User: The target is a nuclear transport factor 2 family protein from Flavobacteriaceae.

Target sequence: MKKLTLTILTLATLLLASCDTKKIEVLSDQDKATIKTEVEVVINQIIENSEAGNFEKATEPYLNSPEFIAISNGVVANYTGYIKSNKEYFGAVAHQKYNETNILFTYIDKKNVIMTYIGTGHATFKDKQQFKIDPFAATLVFKKIDDSWKVTYSNEFATITPVAEDSTNTK

Starting minibinder: FPSRYNLVDAIAKIIKEEGDEDLLEEFLEAVDEFDDDDDDDGSFYFSEIFSEVMRRLRRRRRQ

In silico complex, binder last:
Amino acid sequence: MKKLTLTILTLATLLLASCDTKKIEVLSDQDKATIKTEVEVVINQIIENSEAGNFEKATEPYLNSPEFIAISNGVVANYTGYIKSNKEYFGAVAHQKYNETNILFTYIDKKNVIMTYIGTGHATFKDKQQFKIDPFAATLVFKKIDDSWKVTYSNEFATITPVAEDSTNTK
Amino acid sequence: FPSRYNLVDAIAKIIKEEGDEDLLEEFLEAVDEFDDDDDDDGSFYFSEIFSEVMRRLRRRRRQ
């Protein structure tokens, strides 16, 4: 009875202190390194499958949620709209190559990180037309859900311009 | 990573640079009709619209 009463009072004091304080979570350098390593696996899945034209695997990490938002050159879509537009794009593309200029991580907390990809690209379409993608910038918000990192928000800007057909057709 | 929205924007800019306002309007209306229909066949029809617009733009450059 006395030890239980003291334990309850101590626990109540700790709960009140926690409720009164809304502290900004500070991630250690090891926490950041772990998050970066885990998210890079997913980013590499997205990029490599996008380069290969594998729509299903490239879009697998994207969260099917009514709160999902994607923006592509200022056009807003929900999950269903974004997946449909990717399927249509990959239906036209034979293969792509992306070249990273920079990749940046903004660590929010242990389960939320913003990834910013800056680069360029080249797309070869099934009809042999070729396009340069320059600049390319993608901001993806990753949320850790059930031990998996999922994309919950995408904002992408791509300037796509035709490439002359004579010097690049052999690829 | 790029979707049809990025490509639609790119094609519209190319048409504007050629000064063909009628083709621009036709293209944007065709894109809107596919989005409103929302069938799985939309990806097939998008590639056909894209190819047709590029074919018309190539013909204009010969003139």

All structures and effects on binding discussed here are computed predictions, not laboratory measurements.

If the binder carried tyrosines in place of Phe1 and Pro2, would its binding get stronger?

Model: No, it is predicted to weaken. In the starting binder's N-terminal loop, Phe1 nestles against the target's Ile46, Ile47, Tyr98 and Phe136, and Pro2 meets target Tyr89, Tyr98 and Phe136. The variant cannot be placed reliably. This hydrophobic pocket may resist extra bulk or hydroxyl groups.

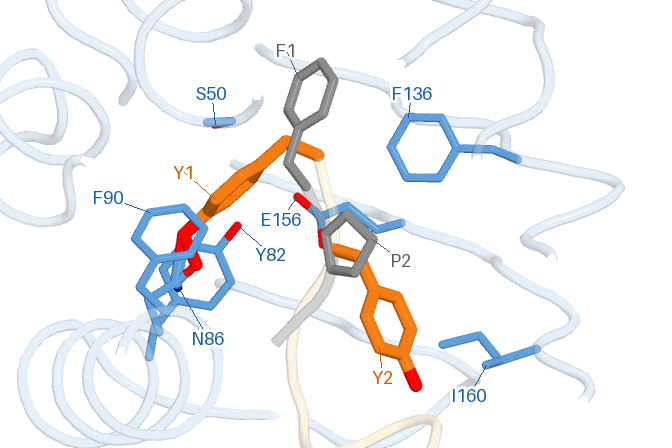
Tyrosines in place of binder Phe1 and Pro2, with old side chains gray, new ones orange and target residues, including Tyr82 and Phe136, blue. Each close-up shows one of several predicted models, with close polar atoms joined by dashes; only those that persist from model to model count as bonds in the text.

User: With glutamine in place of Ser3 and histidine in place of Gly42, is binding tightened or loosened?

Model: Loosened, by the look of the prediction. Binder Ser3 rests on target Ser85, while Gly42, in the binder's third helix, has no stable target contact. No dependable pose emerges, and either substitution could be responsible.

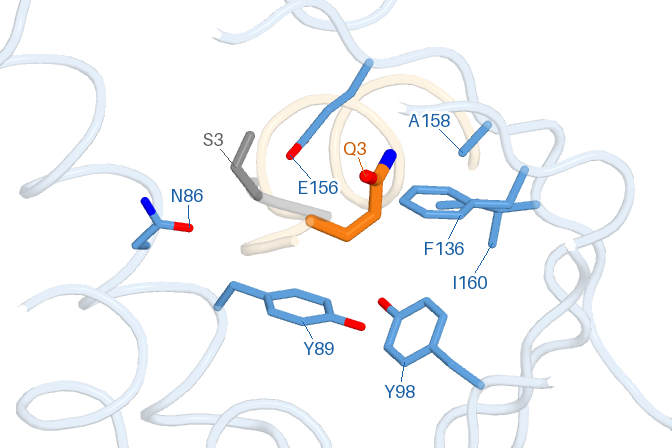
Glutamine in place of binder Ser3, with target Asn86, Tyr89 and Glu156.

User: Does arginine in place of Phe1, with proline in place of Asp38, weaken or strengthen binding?

Model: It weakens predicted binding and leaves the pose uncertain. Arginine brings charge to a hydrophobic site, and proline cannot make the salt bridge from the binder's loop residue Asp38 to target Lys84. Both could be costly.

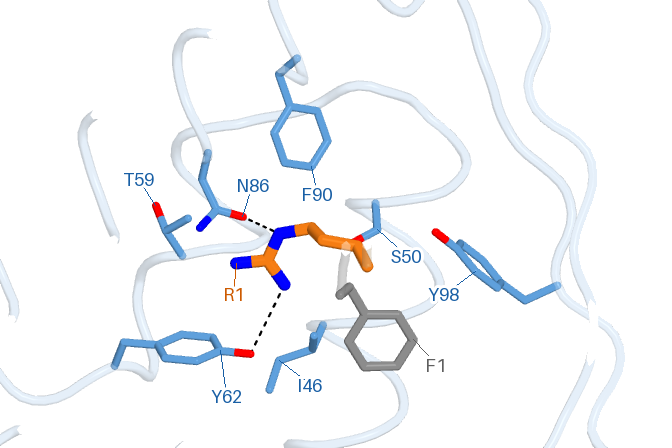
Arginine in place of binder Phe1, with target Ile46, Tyr62 and Tyr98.

User: What happens to affinity with asparagine in place of Asp9 and lysine in place of Ser43?

Model: Predicted affinity falls. Asp9, in the binder's first helix, hydrogen-bonds to target Asn73, and Ser43, in its third, lies against target Glu88. Lysine might seem a good partner for that glutamate, but there is no trustworthy pose to explain the result.

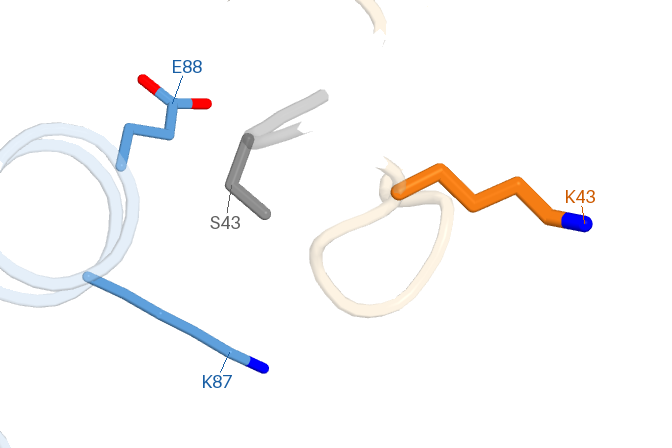
Lysine in place of binder Ser43, laid onto the earlier design's pose beside target Lys87 and Glu88.

User: Is the version with glycine in place of Ser51 and valine in place of Met54 a better binder than the incumbent?

Model: No, it is modelled as poorer. In the binder's third helix, Ser51 grazes target Asp127 and Met54 leans on target Gln129. The new contacts are unresolved, but glycine and valine both favor helices less than the residues they replace, which may matter.

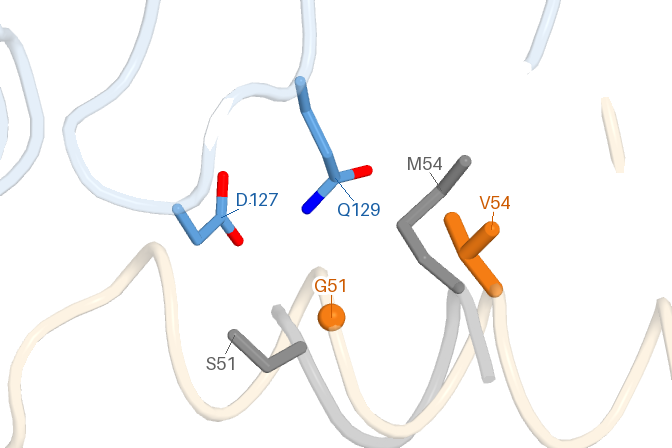
Glycine and valine in place of binder Ser51 and Met54, with target Asp127 and Gln129.

User: If the binder carried methionine in place of Phe1 and glutamine in place of Arg4, would binding get stronger?

Model: No, it is expected to weaken, and no clear pose appears. Methionine is hydrophobic but offers the pocket no ring, while glutamine lacks the charge for the salt bridge from binder Arg4 to target Glu88. This trial cannot separate the two.

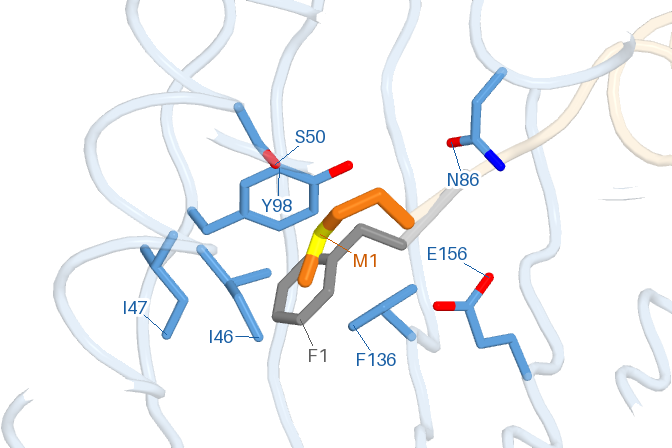
Methionine in place of binder Phe1, with target Ile46, Ile47 and Phe136.

User: With glutamate in place of Asp35, is binding tightened or loosened?

Model: Seemingly neither, as modelled, so the incumbent stays. Either acid in the binder's second helix only brushes target Lys84. Binder Phe34 gains contact with target Glu88, without evident benefit.

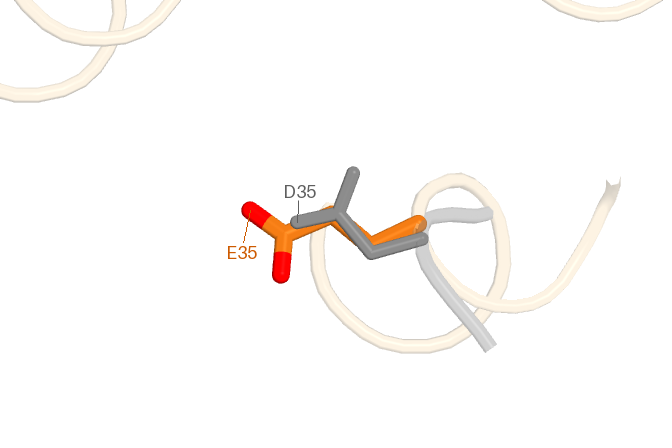
Glutamate in place of binder Asp35, with no target residue close enough to draw.

User: Does serine in place of Phe1 weaken or strengthen binding?

Model: It weakens computed binding, and the binder has no well-defined placement. As a lone substitution, it shows that Phe1 matters in itself. Small, polar serine probably cannot fill the space beside target Ile46 and Ile47.

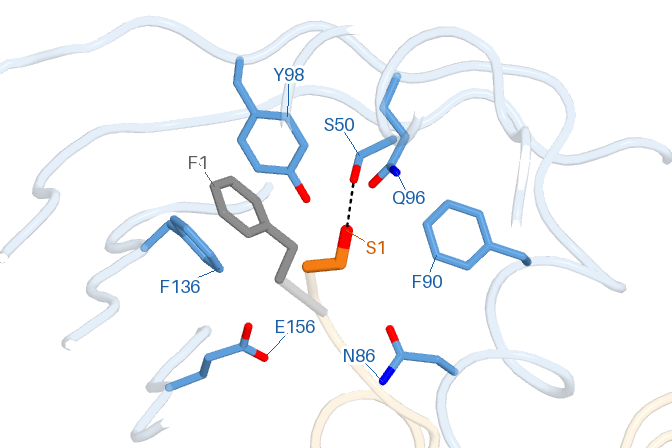
Serine in place of binder Phe1, with target Tyr98 and Phe136.

User: What happens to affinity with valine in place of Leu7 and glutamate in place of Asp38?

Model: Modelled affinity falls, with no reliable pose. Leu7, in the binder's first helix, touches target Phe125, which shorter valine may struggle to reach. Glutamate keeps the charge of Asp38 but could shift its pairing with target Lys84. Neither effect is isolated.

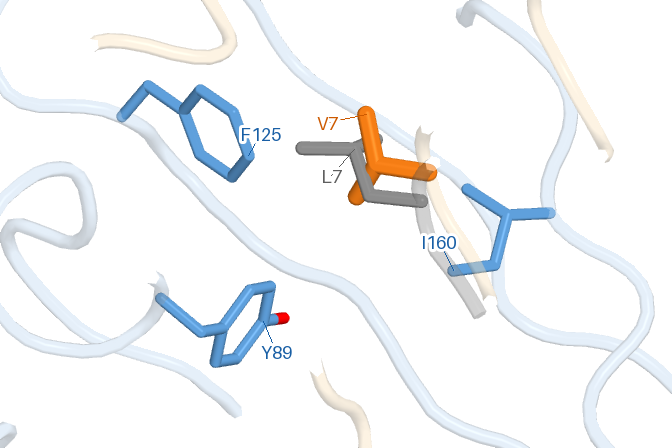
Valine in place of binder Leu7, with target Tyr89, Phe125 and Ile160.

User: Does the version with glutamine in place of Phe1 bind better than the incumbent?

Model: No, it is predicted to be poorer, and its placement is uncertain. Glutamine is longer than serine yet also falls short, suggesting that the pocket needs a hydrophobic surface as well as reach.

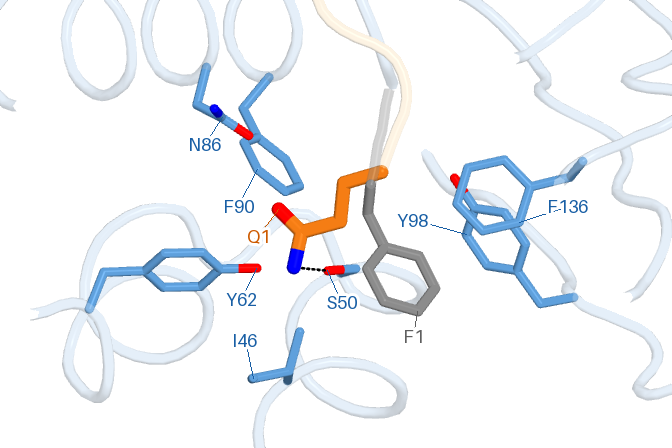
Glutamine in place of binder Phe1, with target Ile46, Tyr98 and Phe136.

User: If the binder carried asparagine in place of Ser3 and glycine in place of Ser43, would binding get stronger?

Model: Yes, far stronger in the prediction, and this becomes the incumbent. Where Ser3 simply rests on target Ser85, Asn3 hydrogen-bonds to target Ser72 and Glu156 and contacts Ser85 and Asn86. Its amide seems well suited to this polar patch. Binder Gly43 only skims target Glu88 and its neighbors, perhaps easing crowding. Elsewhere, binder Pro2, Tyr5 and Arg58 gain contacts with target Ile133, Ala77 and Glu165 respectively, while the binder's Asp38 salt bridge disappears. The credit belongs to the pair.

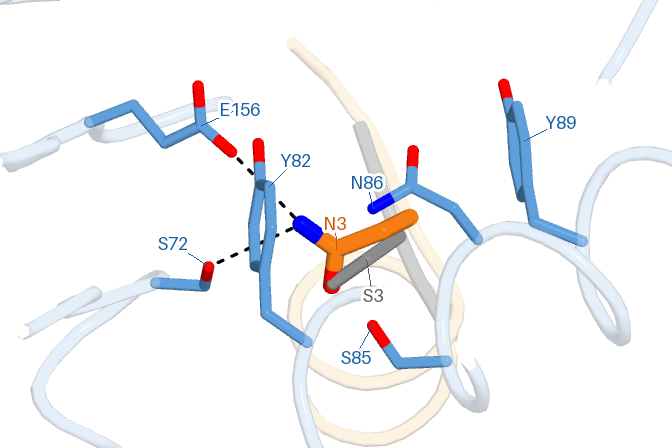
Asparagine in place of binder Ser3, with target Ser72, Ser85, Asn86 and Glu156.

User: With leucine in place of Asn6, is binding tightened or loosened?

Model: Loosened, according to the prediction. At this first-helix position, leucine still touches target Asn73 and Ala158 and adds Ser72, but gives up the hydrogen bond to Asn73. Binder Pro2 also loses target Ile133. Extra packing apparently does not replace the polar match.

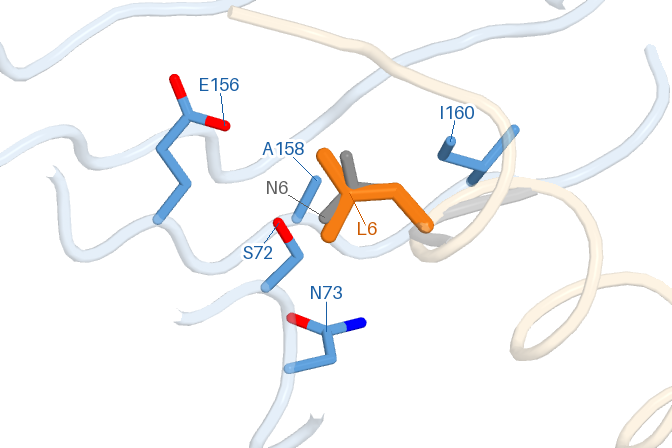
Leucine in place of binder Asn6, with target Ser72, Asn73 and Ala158.

User: Does asparagine in place of Asp9, with arginine in place of Gly43, weaken or strengthen binding?

Model: It weakens modelled binding. Asn9 keeps the hydrogen bond to target Asn73, and Arg43 hardly engages target Glu88 and Gly91. Binder Phe50 gains target Gln129, but binder Ile11 and Ser47 lose target Phe131 and Ala92 respectively. Arginine may nudge the third helix, though losing the charge of Asp9 could also count.

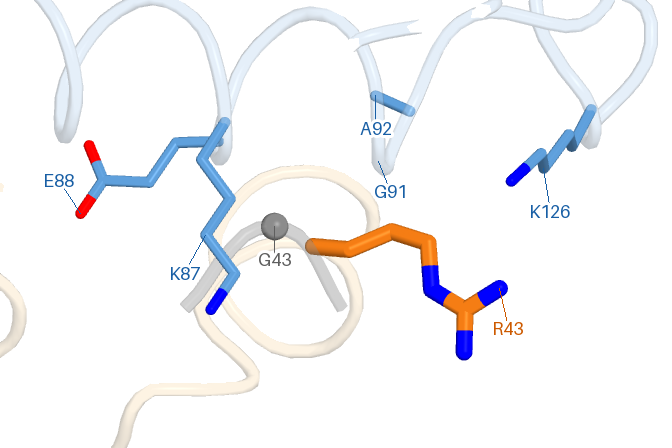
Arginine in place of binder Gly43, with target Glu88, Gly91 and Ala92.

User: What happens to affinity with histidine in place of Arg4 and asparagine in place of Gly43?

Model: Computed affinity falls. His4, in the binder's first helix, keeps the backbone hydrogen bond with target Ser85 but loses the salt bridge to target Glu88, which Asn43 now touches. Binder Pro2 and Leu7 both lose target Tyr89. The missing charge and the added bulk are both plausible causes.

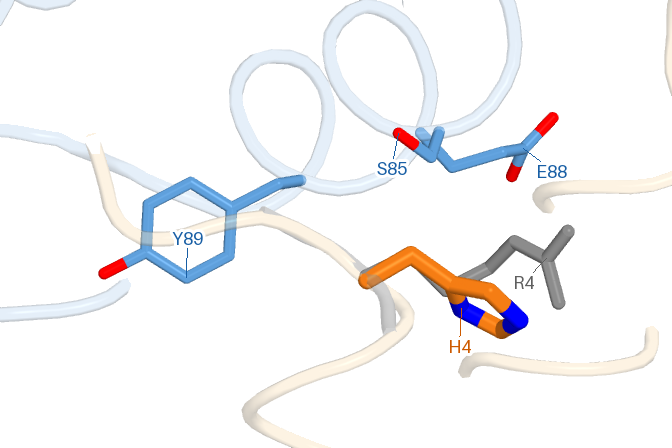
Histidine in place of binder Arg4, with target Ser85, Glu88 and Tyr89.

User: Is the version with leucine in place of Phe34 a better binder than the incumbent?

Model: Yes, it is predicted to be better and is carried forward. Either residue in the binder's second helix makes a backbone hydrogen bond to target Lys84. Binder Phe46 gains target Ala92, while binder Ile11 loses target Phe131 and binder Asp35 its backbone bond to Lys84. Leucine may let the helices settle differently, but the contacts do not clearly explain the gain.

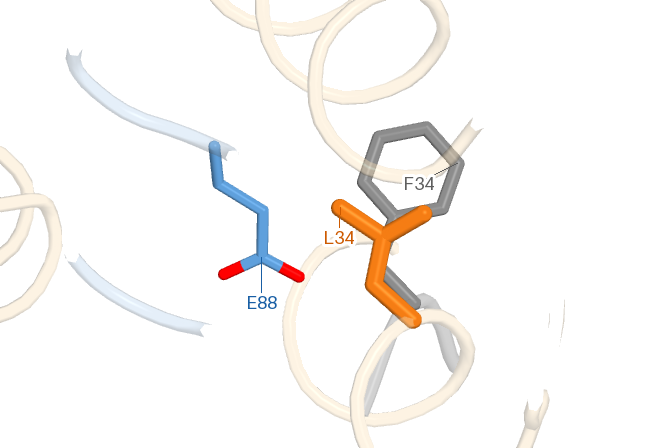
Leucine in place of binder Phe34, with target Glu88.

User: If the binder carried serine in place of Leu7 and tyrosine in place of Arg58, would binding get stronger?

Model: No, it is predicted to weaken greatly, with no dependable pose. In the incumbent, Leu7 sits against target Tyr89 and Phe125, and third-helix Arg58 makes a hydrogen bond to target Gln129 and a salt bridge to Glu165. Removing a hydrophobic side chain and a charge together may loosen two separate footholds.

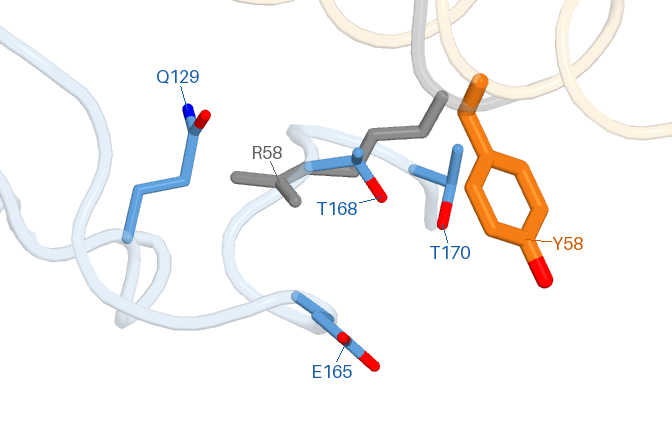
Tyrosine in place of binder Arg58, with target Gln129 and Glu165.

User: With tryptophan in place of Leu7, is binding tightened or loosened?

Model: Greatly loosened, as modelled. Tryptophan keeps target Tyr89 and Phe125 and adds Ala123, Phe131, Ile133 and Ile160. However, binder Pro2 loses target Tyr89 and Ile133, and binder Tyr5 loses its hydrogen bond to the backbone of target Gly81. The large ring seems to win its contacts by displacing its neighbors.

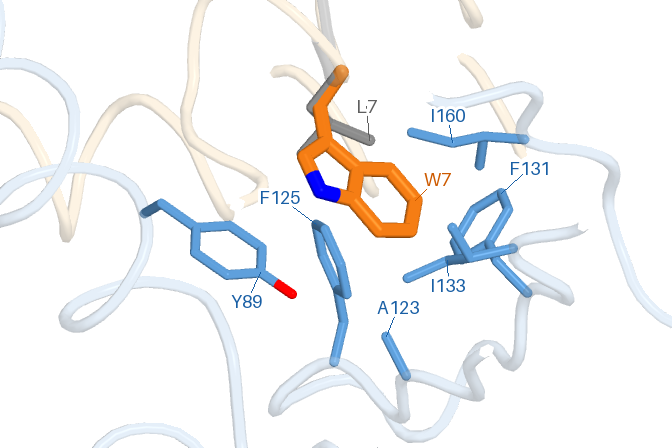
Tryptophan in place of binder Leu7, with target Tyr89, Phe125, Phe131 and Ile133.

User: Does valine in place of Pro2, with glutamate in place of Ile14, weaken or strengthen binding?

Model: It strengthens predicted binding, and both substitutions are kept. Val2 retains proline's packing partners and adds a backbone hydrogen bond to target Tyr98, possibly through the amide hydrogen that proline lacks. Binder Phe1 gains target Ala138 and Leu140 while losing Ile43, and binder Asn3 gains a hydrogen bond to target Ser85. First-helix Glu14 touches target Pro162, just as isoleucine does. The contacts point toward valine, but the trial does not isolate it.

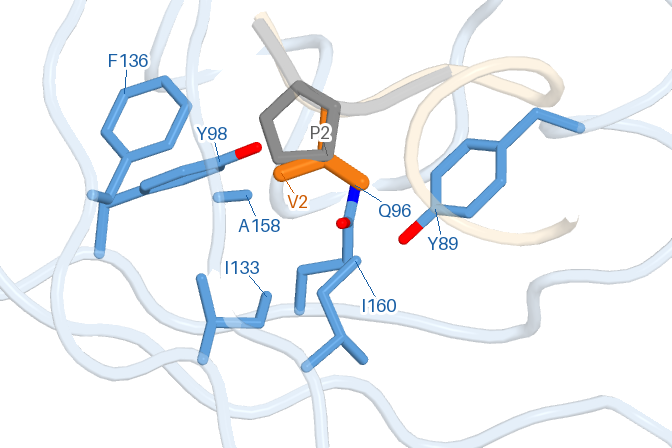
Valine in place of binder Pro2, with target Tyr89, Tyr98, Ile133 and Phe136.

User: Which design is best overall, and what does this target want from a binder?

Model: The best design, predicted to bind far better than the start, carries Val2, Asn3, Glu14, Leu34 and Gly43: FVNRYNLVDAIAKEIKEEGDEDLLEEFLEAVDELDDDDDDDGGFYFSEIFSEVMRRLRRRRRQ

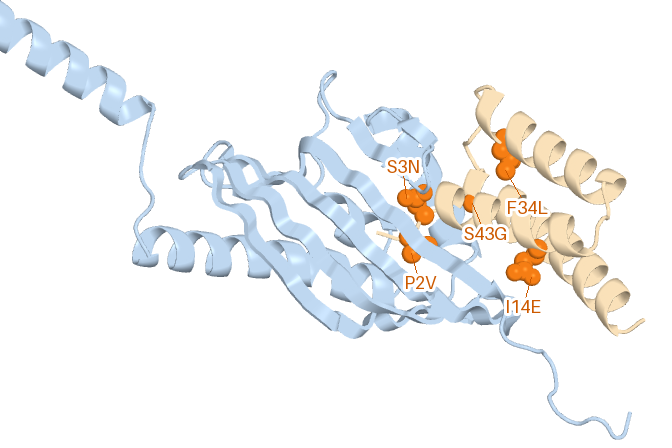
The whole final complex, with the target pale blue, the binder pale orange and side chains that differ from the start as orange spheres.

The predictions favor a closely fitted N-terminal segment on the binder: phenylalanine at position 1 for the hydrophobic pocket, hydrogen-bonding asparagine at 6, and a medium-sized hydrophobic residue, leucine, at 7. They also prefer leucine to phenylalanine at 34. Single substitutions support each of these choices.

Paired substitutions suggest, less directly, compact valine at binder position 2, asparagine at 3 for target Ser72, Ser85 and Glu156, and glycine at 43. They also lean toward keeping aspartate at 9 beside target Asn73, and arginines at 4 and 58 opposite target Glu88 and Glu165.

The predictions disfavor polar replacements for binder Phe1, trading the hydrogen bond at position 6 for packing, and an oversized ring at 7, where touching more of the target accompanies a much poorer design.